# Mutating a nanobody against a dinitrogenase iron-molybdenum cofactor biosynthesis domain-containing protein

The target is a dinitrogenase iron-molybdenum cofactor biosynthesis domain-containing protein from Prolixibacteraceae.

Target sequence: MNITFALALNNNGIFEKKHFGDTDKFAIYTYENQELSFKEELKNTFKTMDEVQEHGSKKKGSAIISFLKEKGVSVLVSKQFGRNIKMVNQHFVPVIIAENDHNIAVEVLQKHMNWFKDELQNRKENYMLFHIKNGILKMHVKKD

Starting nanobody, numbered sequentially along the chain: EVQLVESGGGLVQAGGSLRLSCVASGIDISKHQIAWYRQPPGNERDWVATIYKNKPNYADSVKGRFTVSRDNAKNTLYLQMNSLEPEDTATYYCWDWNSHIWGQGTLVTVSS

Every structure here, and every gain, loss or lack of change in binding, is a computational estimate rather than a measurement.

Round 1. With K53V, predicted binding deteriorates sharply relative to the starting design. The binder's K53, in CDR2, forms a salt bridge with E35 on a target strand. Valine is short and uncharged, so it cannot replace that pairing. The mutant has no reliably modelled binding position, which suggests that the salt bridge helps locate the nanobody. K53 stays.

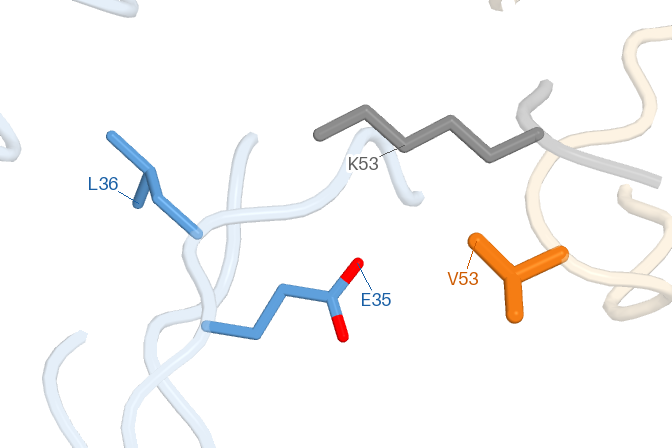
K53V near target E35 and L36, with the old side chain in gray, the new one in orange and target residues in blue. Each close-up shows one of several predicted models, with close polar atoms joined by dashes; only those that persist from model to model count as bonds in the text.

Round 2. K53N+N57F+W97H amounts to a large predicted setback. In the running best, K53 pairs with target E35, while N57 in CDR2 rests against target F38 and K39 and hydrogen-bonds to the K39 backbone. W97 in CDR3 lies against target H102 and hydrogen-bonds through its backbone to target N103. The mutant cannot be placed with confidence. Losing the lysine may be enough, given round 1, but the effects cannot be separated, and none of these mutations is kept.

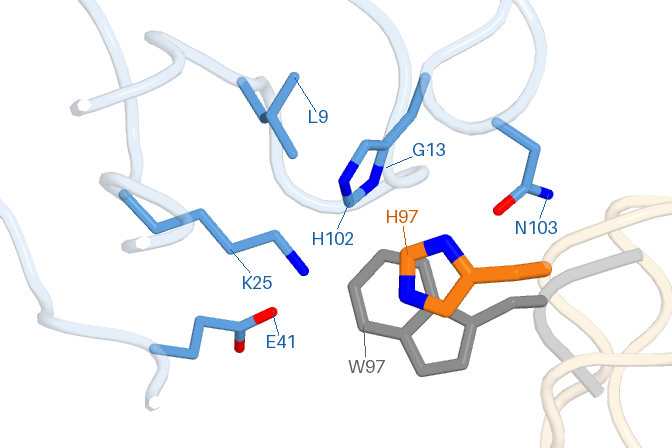
W97H with target L9, G13, K25, E41, H102 and N103.

Round 3. Y52Q is predicted to make binding stronger. The tyrosine, in CDR2, lies against target Y29, S37 and F38. Glutamine trades that ring packing for a hydrogen bond to the F38 backbone, and the binder's N57 gains a bond to that backbone too. Exposed backbone on a strand offers polar partners, which a slim, flexible amide may reach more easily than a bulky ring. Y52Q enters the running best.

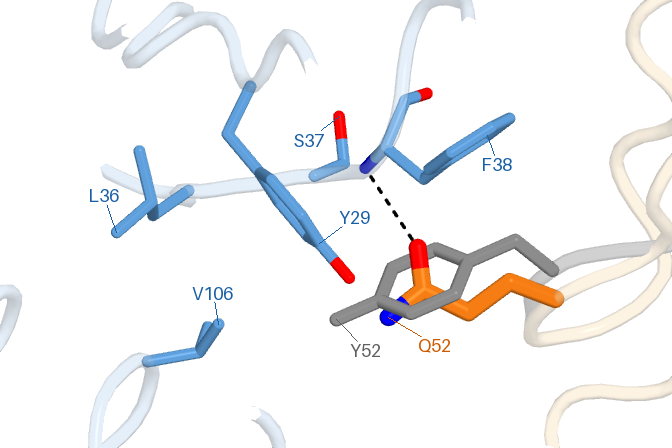
Y52Q with target Y29, L36, S37, F38 and V106.

Round 4. With H100Y, predicted binding improves on the running best. The histidine, in CDR3, hydrogen-bonds to the target's N12 backbone and to D101. Tyrosine gives up the N12 bond but keeps one to D101, adds another to the backbone of target H102, and packs against target G13, I14 and D101. The binder's W95 loses contact with N12. The longer side chain seems to cover the target's loops while reaching the neighboring helix, and Y100 is carried forward.

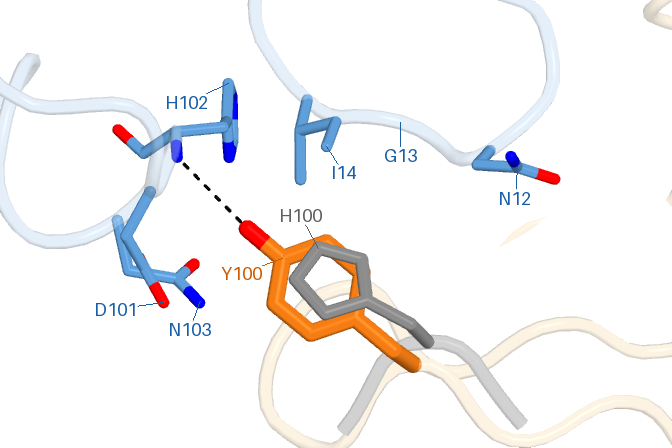
H100Y with target N12, G13, I14, D101, H102 and N103.

Round 5. T50N comes out as a large predicted setback. Threonine and asparagine both touch target F38 from this CDR2 position, so the explanation probably lies elsewhere. The binder's Q33 loses its hydrogen bond to target Y29, and W97 leaves target L9 and G13 for F38. The binder's D60 also comes close to target E40, bringing negative charges together. These shifts suggest a less favorable seating of the nanobody, and the running best keeps T50.

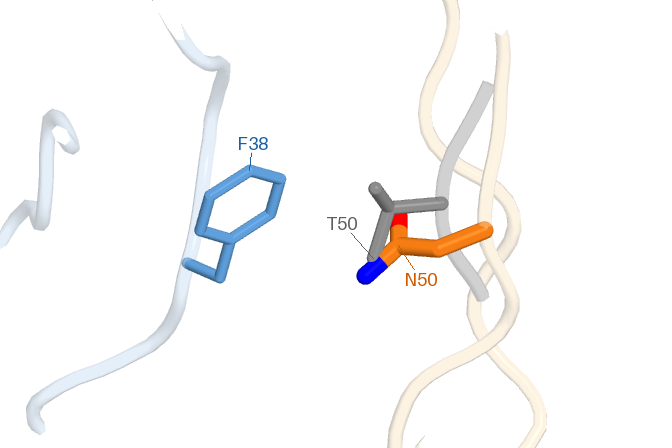
T50N beside target F38.

Round 6. N54S is expected to leave binding about the same. Neither asparagine nor serine makes a lasting contact with the target from this CDR2 position, which plausibly explains why the exchange matters so little. It is not adopted here.

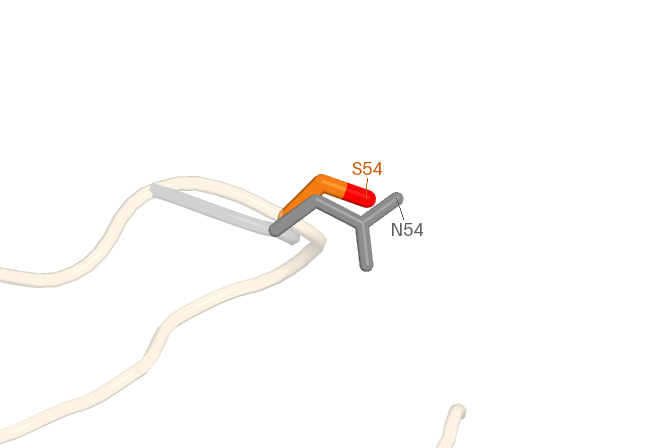
N54S, with no target residue near enough to be drawn.

Round 7. With Q52Y+N57R+Y100V, predicted binding falls far below the running best. Tyrosine at 52 regains its packing on target Y29, S37 and F38 but loses the backbone hydrogen bond. Arginine at 57 makes the same contacts as asparagine. Valine at 100 only grazes target N12, giving up the tyrosine's packing and hydrogen bonds. The binder's W95 returns to N12, and D60 again approaches target E40. Removing Q52 and Y100, each an earlier gain, probably hurts, though no mutation's share is isolated. All are discarded.

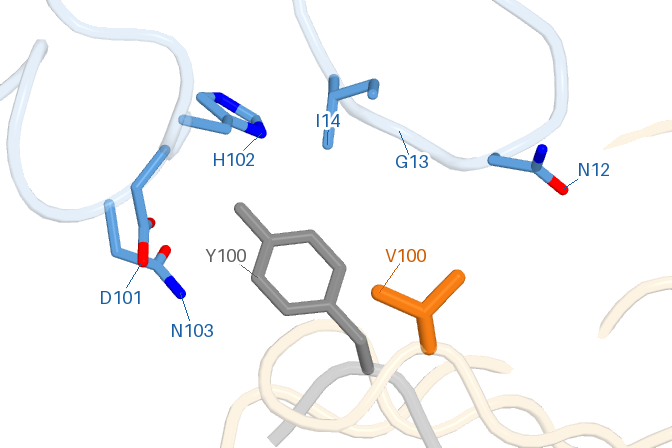
Y100V with target N12, G13, I14, D101, H102 and N103.

Round 8. Y100F is a major setback in the prediction. Phenylalanine is tyrosine without the hydroxyl, so this is a clean comparison. The ring still lies against target I14 and D101, but the hydrogen bonds to D101 and the H102 backbone disappear, as does the contact with G13. The hydroxyl appears to secure the ring against this partly polar surface. Y100 stays.

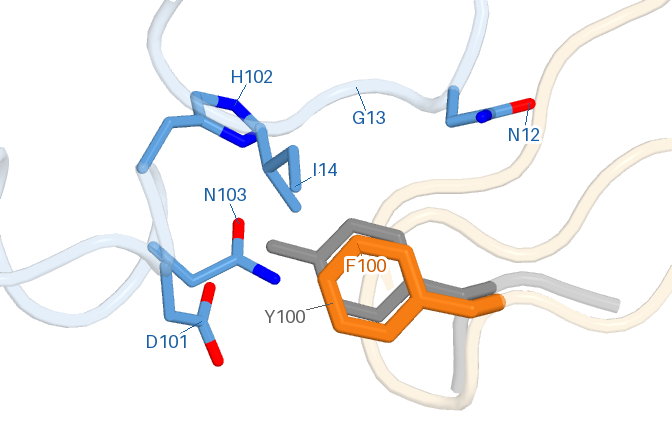
Y100F with target N12, G13, I14, D101, H102 and N103.

Round 9. N57T is predicted to make binding neither stronger nor weaker. Asparagine touches target F38 and K39 and hydrogen-bonds to the F38 backbone. Threonine touches only K39 and bonds to that residue's backbone instead. One backbone partner seems to substitute for the other, and the running best retains N57.

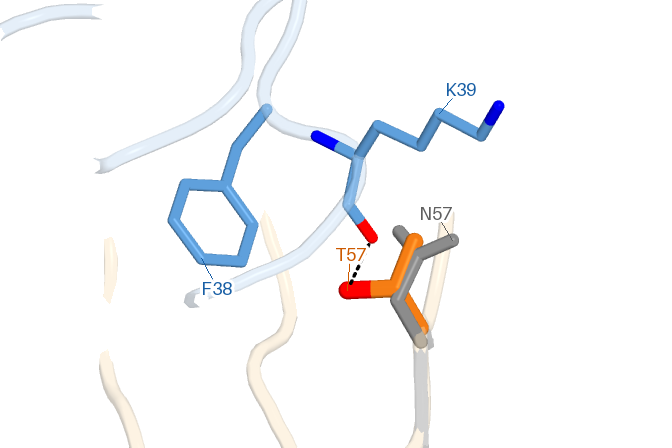
N57T beside target F38 and K39.

Round 10. With T50N+N54S+N57T, predicted binding improves on the running best. N50 still touches target F38, S54 remains out of contact, and T57 rests on target K39 without the backbone bond that N57 made. The binder's K55 gains a hydrogen bond to target S37, and W97 adds F38 to its contacts while keeping L9 and G13. Singly, these mutations were harmful or neutral, so their effects do not simply add. Together they may let CDR2 settle differently along the target strand. All three are carried forward.

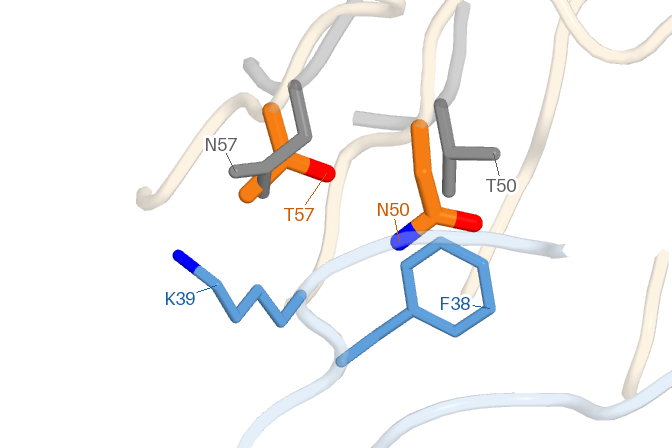
N57T and T50N beside target F38 and K39.

Round 11. The reversal T57N is a large predicted setback. Asparagine touches target F38 as well as K39, but the binder loses the Q33 bond to target Y29, the K55 bond to target S37 and the W97 contact with target L9. Its D60 gains a salt bridge with target K71 but also nears target E40. Much of this echoes round 5, which likewise combines N50 with N57. Perhaps these asparagines compete for room around F38, and threonine at 57 relieves the crowding. T57 stays.

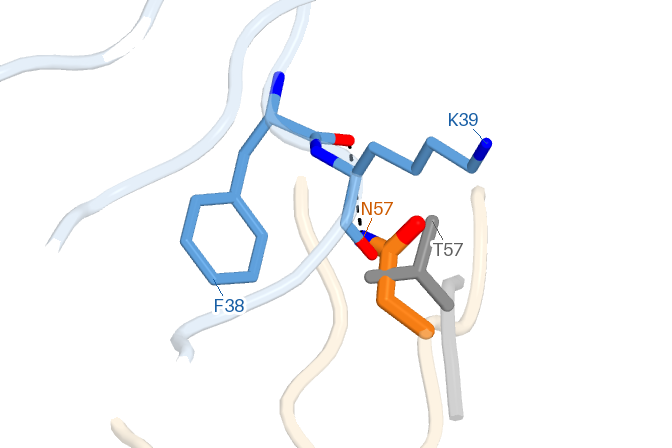
T57N beside target F38 and K39.

Round 12. Y100H is expected to make binding much weaker. Histidine bonds to the target's N12 backbone and touches G13, but loses I14, D101 and H102. The binder's Q52 also slips off target S37, and a new hydrogen bond from its N98 to target N103 apparently cannot compensate. As round 4 suggests, the smaller ring seems unable to span this site. Y100 is retained.

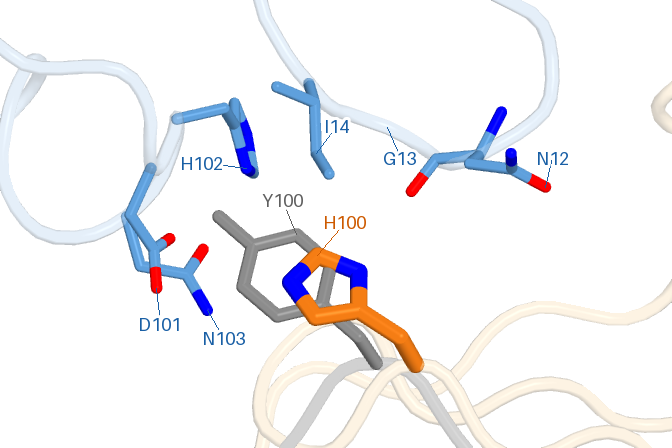
Y100H with target N12, G13, I14, D101, H102 and N103.

Round 13. With Y100Q, predicted binding drops steeply from the running best. Glutamine can form hydrogen bonds, yet here it merely brushes target N12, G13 and I14. The binder's W95 regains target N12, while W97 loses target F38. Read alongside round 8, this suggests that the site needs both a broad ring and a well-placed polar tip. The mutation is dropped.

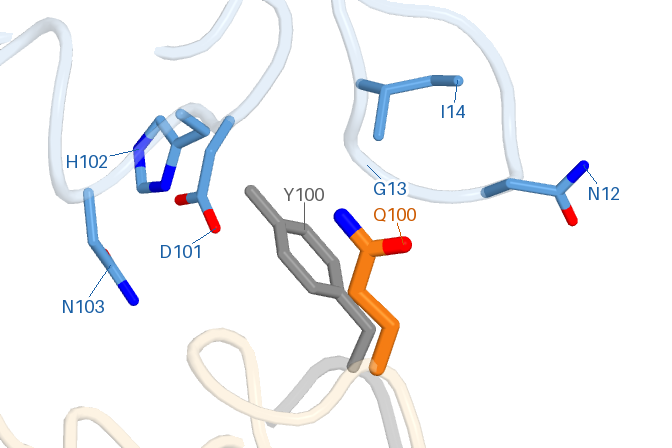
Y100Q with target N12, G13, I14, D101, H102 and N103.

Round 14. N98H is a neutral change in the prediction. At this CDR3 position, both asparagine and histidine make only glancing contact with target N103. The binder's W97 loses contact with target G13, apparently at little cost. N98 stays.

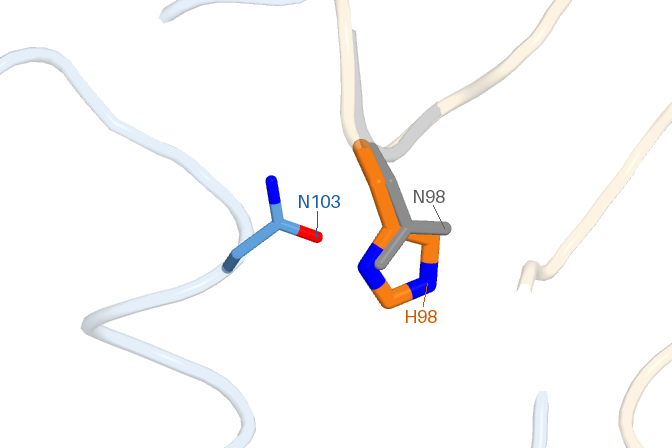
N98H beside target N103.

Round 15. N98K is expected to leave binding essentially unchanged. Lysine, like asparagine, only skims target N103, and its positive charge finds no partner. The position seems too peripheral for these substitutions to matter, and the running best is unchanged.

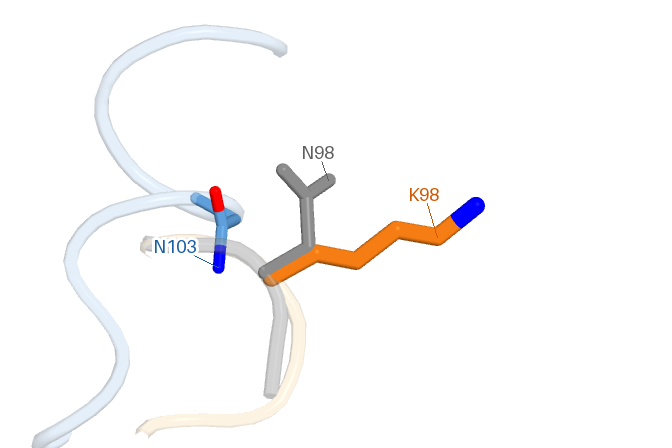
N98K beside target N103.

The overall best design is the one from round 10, carrying T50N+Y52Q+N54S+N57T+H100Y. It is predicted to bind far better than the start, with a confidently modelled interface.

Final sequence: EVQLVESGGGLVQAGGSLRLSCVASGIDISKHQIAWYRQPPGNERDWVANIQKSKPTYADSVKGRFTVSRDNAKNTLYLQMNSLEPEDTATYYCWDWNSYIWGQGTLVTVSS

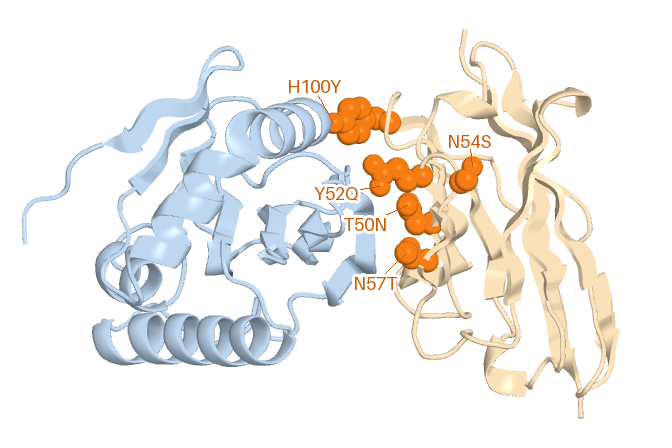
The final complex, with the target in pale blue, the binder in pale orange and the side chains that differ from the start as orange spheres.

Against this target, the predictions favor tyrosine at binder position 100, with its ring on target G13 and I14 and its hydroxyl available to D101 and the H102 backbone. Beside it, the binder's W97 provides a broad surface against target L9, G13, F38 and H102. Along the target strand from E35 to K39, the predictions favor polar CDR2 side chains: a positive charge at 53, glutamine at 52 to reach the F38 backbone, and N50 paired with T57, an arrangement in which K55 bonds to S37.

The rest of the modelled interface comes from residues never mutated here, so their preferences are untested. The binder's Q33 bonds to target Y29. In the framework, Y37 bonds to target K25 and E41, D46 pairs with target K43, and W47 covers target F38, E40 and E41.

Binder positions 54 and 98 tolerate the substitutions tried singly. The predictions argue against removing K53, replacing Y100 with a side chain that lacks its ring or hydroxyl, and combining N50 with N57. They also caution against arrangements that bring the binder's D60 near target E40, a recurring feature of designs predicted to bind more weakly.